The starting design is a nanobody modelled against a pyrin domain-containing protein from the wall lizard Podarcis muralis, where it spans the target's N-terminus and C-terminal helix. Every structure and binding effect described here is computed, and none has been measured.

Target sequence: MEKTIADCLMSTLENLWEDELKRFKLKLNEFPLREGYDNIPLGTLEKADAVDLSHHLLSFYLEDYAVQVTAEVLRAINCRNEAQRLLVLTGKE

Starting nanobody: QVQLVESGGRLVQTGGSLRLSCAASGDTFRIDAMGWFRQAPGKEREFVAAIEVKDGSTYYADSVAGRFTISRDNAKNTVALQMNSLKPEDTAIYYCAALVEVRGEDFYLYWGQGTQVTVSS

This is the structural model for those sequences.
Amino acid sequence: MEKTIADCLMSTLENLWEDELKRFKLKLNEFPLREGYDNIPLGTLEKADAVDLSHHLLSFYLEDYAVQVTAEVLRAINCRNEAQRLLVLTGKE
Amino acid sequence: QVQLVESGGRLVQTGGSLRLSCAASGDTFRIDAMGWFRQAPGKEREFVAAIEVKDGSTYYADSVAGRFTISRDNAKNTVALQMNSLKPEDTAIYYCAALVEVRGEDFYLYWGQGTQVTVSS
């Protein structure tokens, strides 16, 4: 089945363990972003499952930057394999 | 170690079709995904397409979506790129790539030597 960048983000986040997803949300909330972008509010992130979170990343950061932010946050929480896989499959390696 | 060998690159006319093939050998049991990248003269290498080994999910760069189709023959550890409606801007060296899991935690990206595709006006 052909997958979009949104599908790739969703499946990447769905494959995180529960504790990893918690760490991802906390790190994402505080993560330093490129000028012109705001962090997603913690209250929004706390309620989000992986599907919601992929949508929020795309809404806040648009497609290319959402992938970049996701990969950087994954690395910051020691999910380096997941980050590299995401970058390769979306062509942002 | 994984070795990748591409084949099928040649000169074709605009609007034509071409099929590239890539065979993987060596430690192929750990391949997570395979794909194609390309590099035109004076440009950076760019992603073209990828396919996941486990479920056959495919990914395409916007510039080739709808024109190129990636497929995999699981029995032979080969991946193919069917290229239709070719344009001069598709001219490039096409590299096969494999994402390989090593020691359970790290991924490494292995590359073939490339095959030249030239699309004439």

Residues are numbered sequentially along each chain, without an antibody scheme. The binder's Asp32 (CDR1) and Glu52 (CDR2) form salt bridges with target Arg85, while its Glu52 and Asp55 pair with target Lys3. CDR2 also lies backbone to backbone with the target's first residues, and CDR3 follows the target helix from Asn81 to Val88. Each mutant is made from, and compared with, the best design so far, called the incumbent. Mutations always refer to the binder.

Does the D106T mutant bind the target more tightly than the incumbent in the model?

Prediction: No, about as tightly, so the incumbent stays. Asp106 in CDR3 makes a backbone hydrogen bond with target Asn81, and threonine keeps it. The negative charge appears dispensable here.

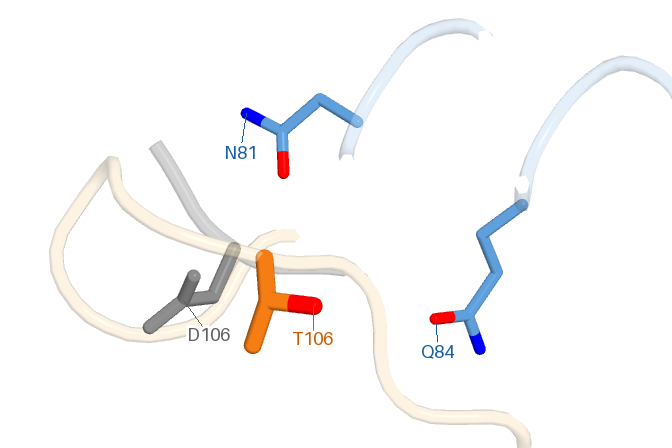
D106T, with the old side chain in gray, the new one in orange, and target Asn81 and Gln84 in blue. Throughout, dashed lines are the polar contacts of just the one model drawn; the text counts only contacts that most of the models share.

Is A33F/T58S/Y59N likely to make the binder stickier toward the target?

Prediction: No, likely far less sticky, and it is dropped. In the incumbent, Ala33 grazes target Leu89, Thr58 pairs with the backbone of target Met1 and Lys3, and Tyr59 rests against target Lys3, Cys8 and Leu89. The mutant cannot be placed reliably. Losing the tyrosine ring or crowding position 33 could each be responsible.

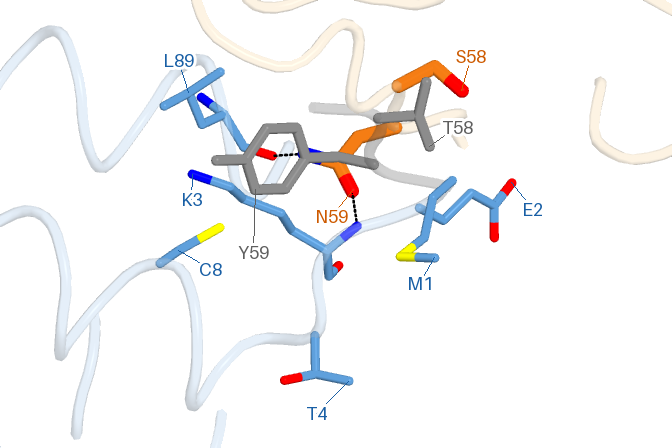
Y59N and T58S beside target Met1, Lys3, Cys8 and Leu89.

Would the D32L mutant be expected to bind more weakly than the incumbent, or more strongly?

Prediction: Much more weakly, most likely, so Asp32 stays. Leucine cannot replace this CDR1 residue's salt bridge to target Arg85, and no dependable complex emerges. The charge pair looks like an anchor.

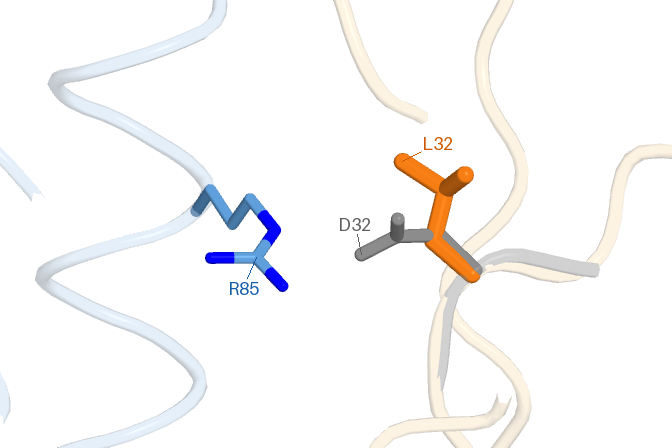
D32L laid onto the incumbent's pose, beside target Arg85.

Is the nanobody predicted to be a worse binder after G104R/F107W/L109I?

Prediction: Yes, far worse, and the mutations are discarded. In the incumbent's CDR3, Gly104 skims target Asn81, Phe107 lies against target Asn81 and Arg85, and Leu109 meets target Val88. Added bulk may disturb the loop, but the mutant's placement is too uncertain to tell.

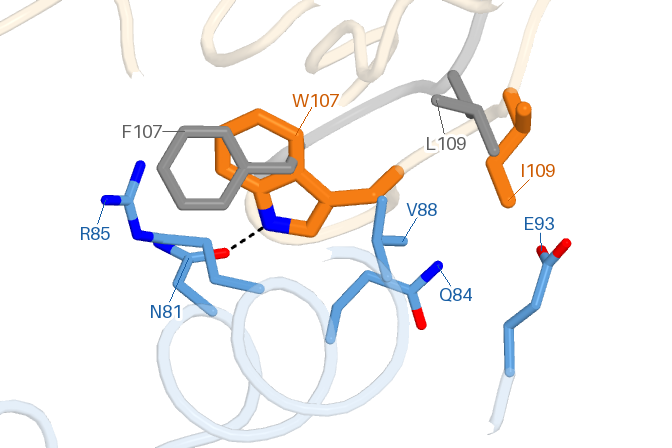
F107W and L109I near target Asn81, Arg85 and Val88.

Does the E101D mutant bind more tightly than the incumbent, as computed?

Prediction: No, about as tightly, and it is not adopted. Neither acid at this CDR3 position holds a steady target contact. The backbone hydrogen bond from binder Glu105 to target Asn81 disappears at little apparent cost.

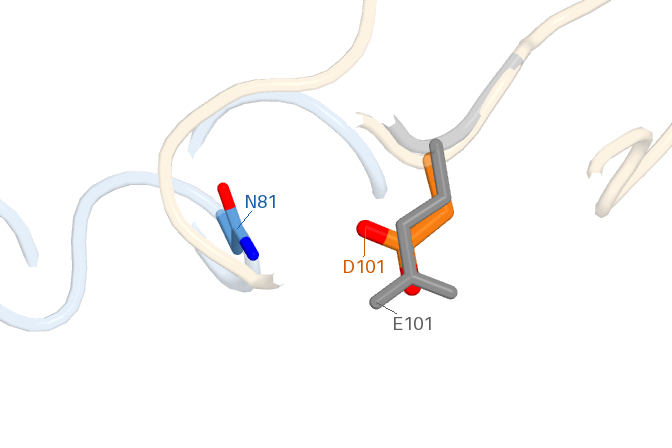
E101D near target Asn81.

Is E52D/S57Y/G104T likely to make the binder stickier?

Prediction: No, likely much less sticky, so the incumbent stands. Binder Glu52 bridges target Lys3 and Arg85, Ser57 hydrogen-bonds to that same lysine, and Gly104 sits at the edge of the interface. The mutant finds no convincing position. A shorter acid, a bulky ring and the loss of a flexible glycine are all possible causes.

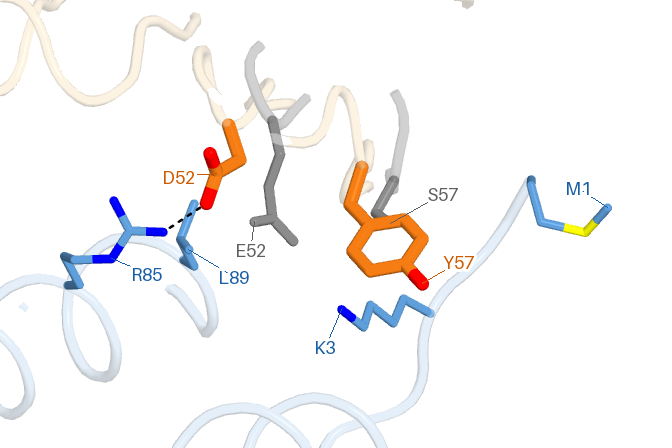
E52D and S57Y with target Met1, Lys3, Arg85 and Leu89.

Would modelled binding be weaker with E52T/G56L/L99Y, or stronger?

Prediction: Far weaker, most likely, and none is kept. The binder gives up the charge behind Glu52's salt bridges, gains bulk at Gly56 near target Met1, and puts a ring where its Leu99 leans on target Arg85. With no trustworthy structure, their effects cannot be separated.

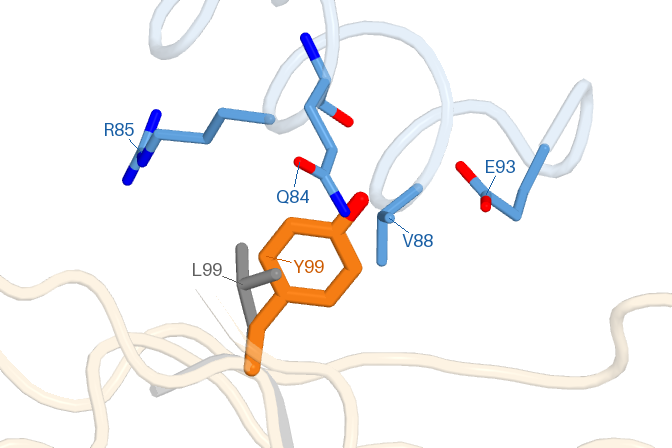
L99Y laid onto the incumbent's pose, near target Gln84, Arg85 and Val88.

Is the nanobody expected to bind worse after L99V?

Prediction: Yes, far worse, so Leu99 stays in CDR3. The mutant has no reliable binding geometry. Valine is shorter and branches next to the backbone, so it probably cannot reproduce leucine's contact with target Arg85.

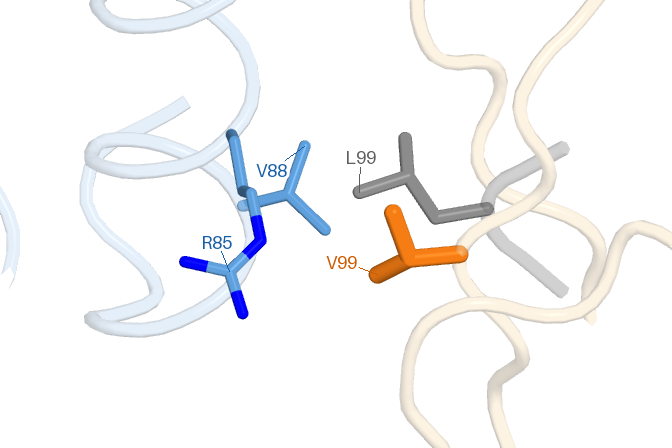
L99V beside target Arg85 and Val88.

Does the model have Y59W binding more tightly than the incumbent?

Prediction: No, much less tightly, and it is set aside. Tyr59 in CDR2 fits among target Lys3, Cys8 and Leu89, whereas the tryptophan mutant cannot be positioned with confidence. The larger ring system may not suit that space.

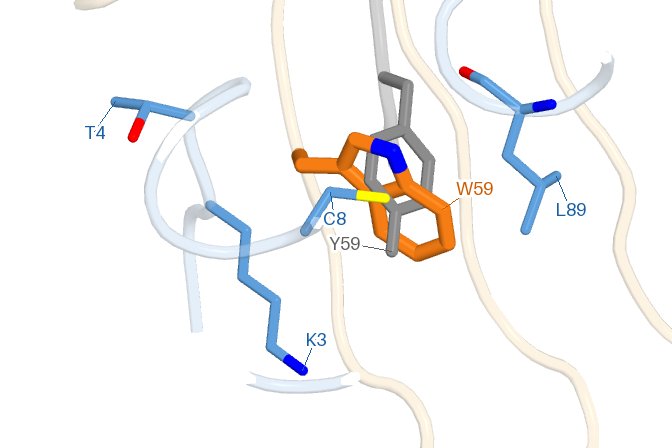
Y59W among target Lys3, Thr4, Cys8 and Leu89.

Is T58S/Y59W/D106K likely to give a stickier binder?

Prediction: No, likely a far less sticky one, which is dropped. Binder Thr58 and Asp106 make backbone hydrogen bonds to the target's N-terminus and Asn81, respectively, but the mutant's contacts are uncertain. Y59W fared similarly alone and could account for the loss.

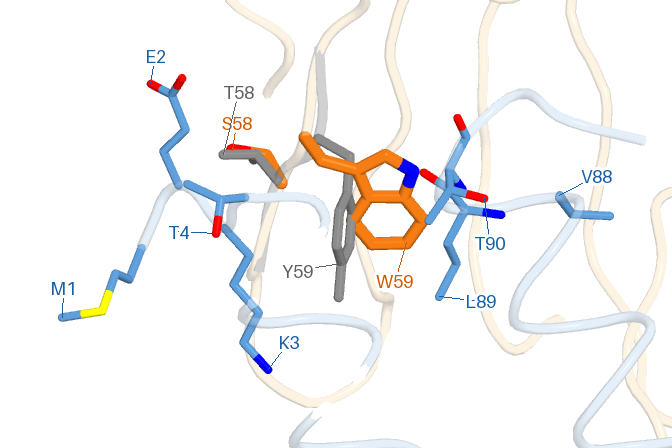
Y59W and T58S laid onto the incumbent's pose, near target Met1, Lys3 and Leu89.

Would E105H/D106Q/F107T weaken predicted binding, or strengthen it?

Prediction: Weaken it greatly, most likely, so the incumbent remains. All three original CDR3 residues contact target Asn81, and Phe107 also makes a backbone hydrogen bond with target Gln84. No clear complex forms, perhaps because changing three neighbors reshapes the loop.

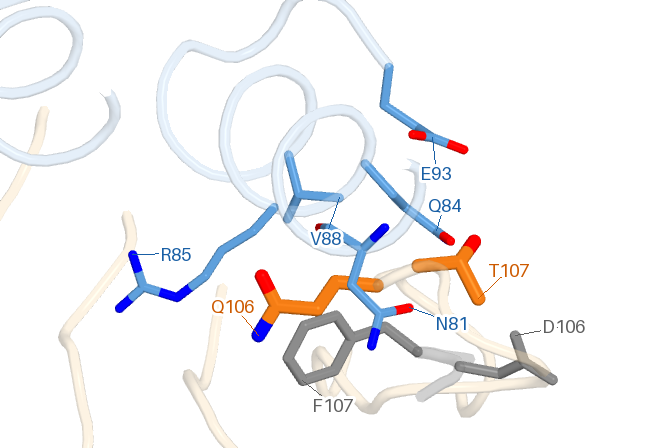
D106Q and F107T laid onto the incumbent's pose, near target Asn81, Gln84 and Arg85.

Is the L99I mutant computed to be a worse binder than the incumbent?

Prediction: Yes, it binds worse, and leucine is retained. Binder Leu99 touches target Arg85, while isoleucine settles against target Val88 instead. Together with the valine result, this suggests that branching next to the backbone suits the site poorly.

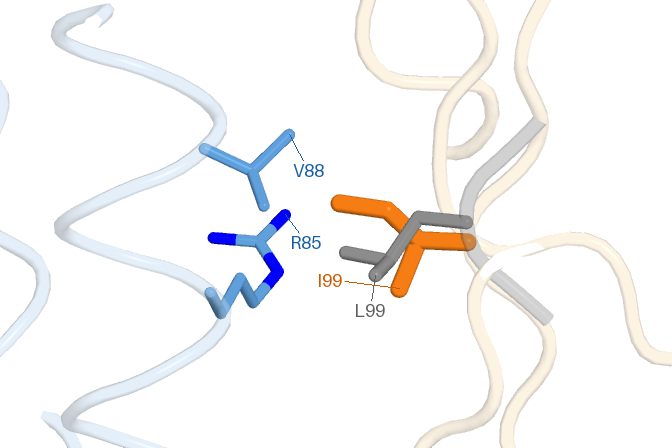
L99I beside target Arg85 and Val88.

Does S57P/L99I/F107Y tighten binding in the model?

Prediction: No, it loosens it greatly and is discarded. Proline removes the binder's Ser57 hydroxyl beside target Lys3, and tyrosine adds one to the ring lying on target Asn81 and Arg85. The mutant's position is unresolved. L99I alone cost less, so the other mutations probably contribute.

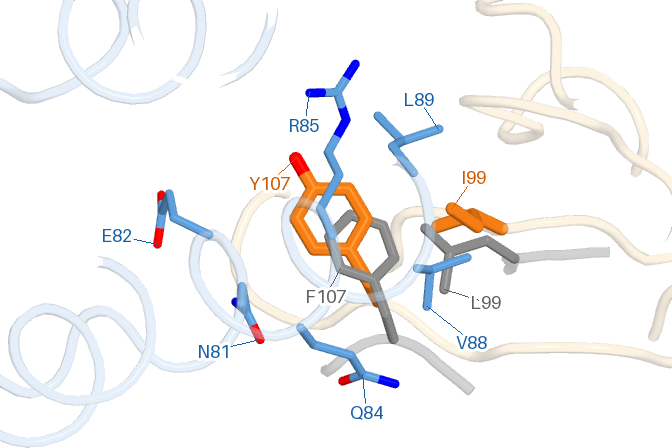
F107Y and L99I near target Asn81, Gln84, Arg85 and Val88.

Is D55E/Y59F/L99Y likely to make the nanobody stickier?

Prediction: No, likely far less sticky, and nothing carries forward. The mutations lengthen the acid paired with target Lys3, strip the hydroxyl from binder Tyr59, and again replace the leucine against target Arg85. No reliable placement results, and no single mutation can be blamed.

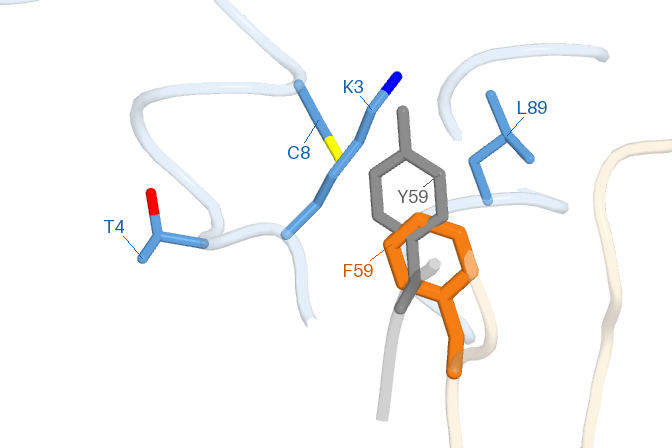
Y59F among target Lys3, Thr4, Cys8 and Leu89.

Would the F107N mutant be predicted to bind more weakly than the incumbent, or more strongly?

Prediction: Much more strongly, most likely, and it becomes the incumbent. Binder Phe107 lay against target Asn81 and Arg85, with a backbone hydrogen bond to Gln84. Asn107 directs both its packing and its backbone bond to target Asn81, while binder Glu52 loses its salt bridge to target Lys3. A compact amide may suit this polar stretch of helix better than a ring. Small size and polarity are no guarantee, since threonine here was part of a losing triple mutant.

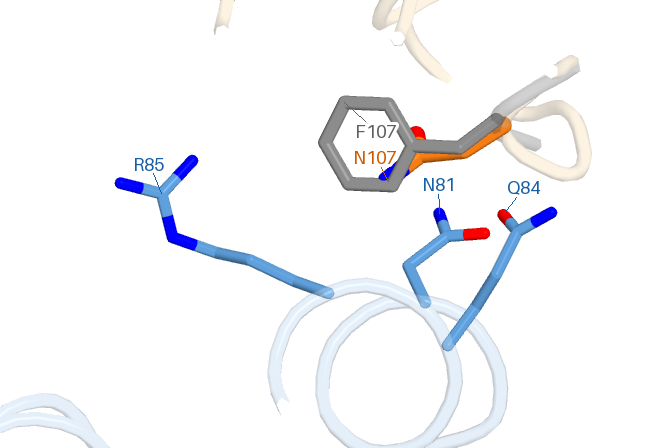
F107N beside target Asn81, Gln84 and Arg85.

Is the nanobody expected to be a worse binder after E52D/V53W/E101Q?

Prediction: No, it binds better, and all three join F107N in the incumbent. Binder Asp52 keeps the salt bridge to target Arg85 and the contact with Leu89. Binder Trp53, like valine before it, has no steady contact, and Gln101 just brushes target Asn81. Elsewhere, binder Ala33 and Ala50 now meet target Leu89, and binder Tyr59 reaches target Thr4, although binder Asp55 loses its bridge to target Lys3. The gain may reflect closer seating, but it belongs to the set.

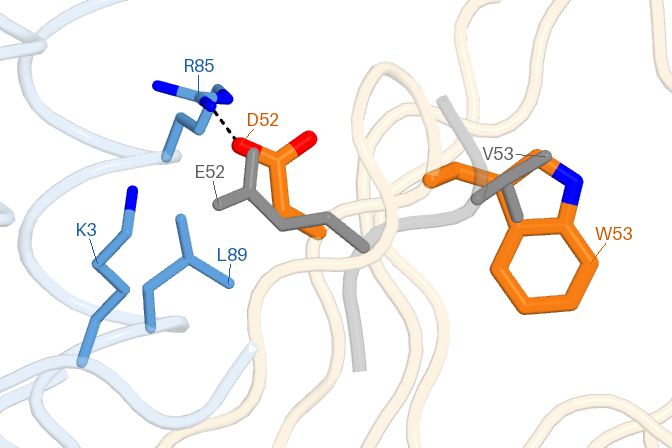
E52D and V53W with target Lys3, Arg85 and Leu89.

Does the T58A mutant bind more tightly than this incumbent in the model?

Prediction: No, about as tightly, so Thr58 stays in CDR2. Alanine preserves the backbone pairing with target Met1 and Lys3 but loses a hydrogen bond to the backbone of target Glu2. Binder Asp52's packing against target Leu89 and binder Ser57's hydrogen bond to target Lys3 also go. The main chain seems to matter most at this position.

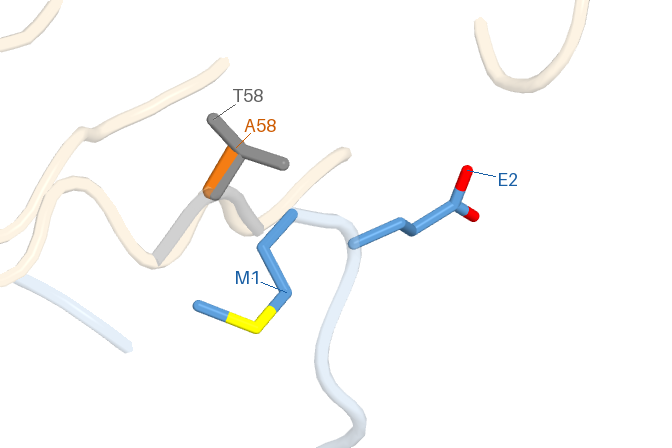
T58A beside target Met1 and Glu2.

Is D55S/Q101F/Y108E likely to make the binder stickier toward the target?

Prediction: Yes, likely stickier, and the mutations are kept. Binder Phe101 rests against target Asn81, which glutamine only grazed. Binder position 55 has no steady contact before or after, and Glu108 gives up tyrosine's faint touch on target Gln84. Binder Asp32, Phe47 and Asp106 gain packing against target Arg85, Thr90 and Arg80, respectively, while binder Ser57 loses its hydrogen bond to target Lys3. The new ring may help, though no mutant tests it alone.

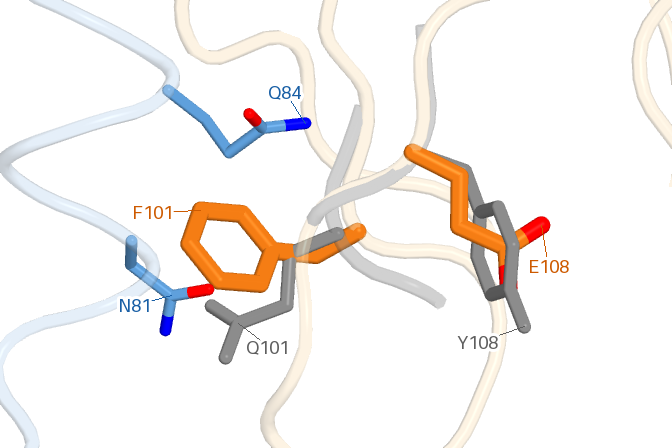
Q101F and Y108E near target Asn81 and Gln84.

The best design overall carries E52D/V53W/D55S/E101F/F107N/Y108E. It is predicted to bind far better than the start, with a confidently modelled interface.

Final nanobody: QVQLVESGGRLVQTGGSLRLSCAASGDTFRIDAMGWFRQAPGKEREFVAAIDWKSGSTYYADSVAGRFTISRDNAKNTVALQMNSLKPEDTAIYYCAALVFVRGEDNELYWGQGTQVTVSS

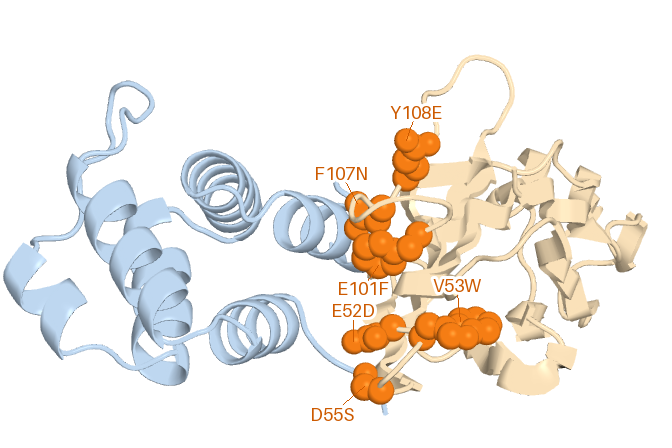
The final complex, with the target in pale blue, the binder in pale orange, and side chains that differ from the start as orange spheres.

The predictions favor a binder that surrounds target Arg85 with acids at positions 32 and 52 and leucine at 99. Binder Tyr59, Ala33 and Ala50 cover target Leu89, and framework Phe37 and Phe47 meet target Gly91. Binder position 58 holds the target's N-terminus through its backbone and accepts threonine or alanine. In CDR3, the clearest gain comes from Asn107, which in the final model hydrogen-bonds with target Arg80 and Asn81, with binder Phe101 packed alongside. Salt bridges to target Lys3 appear expendable.

The predictions argue against replacing the binder's acid at 32 with a hydrophobic leucine, putting valine or isoleucine at 99, or enlarging Tyr59 to tryptophan. At binder position 107, they prefer a small amide to an aromatic ring.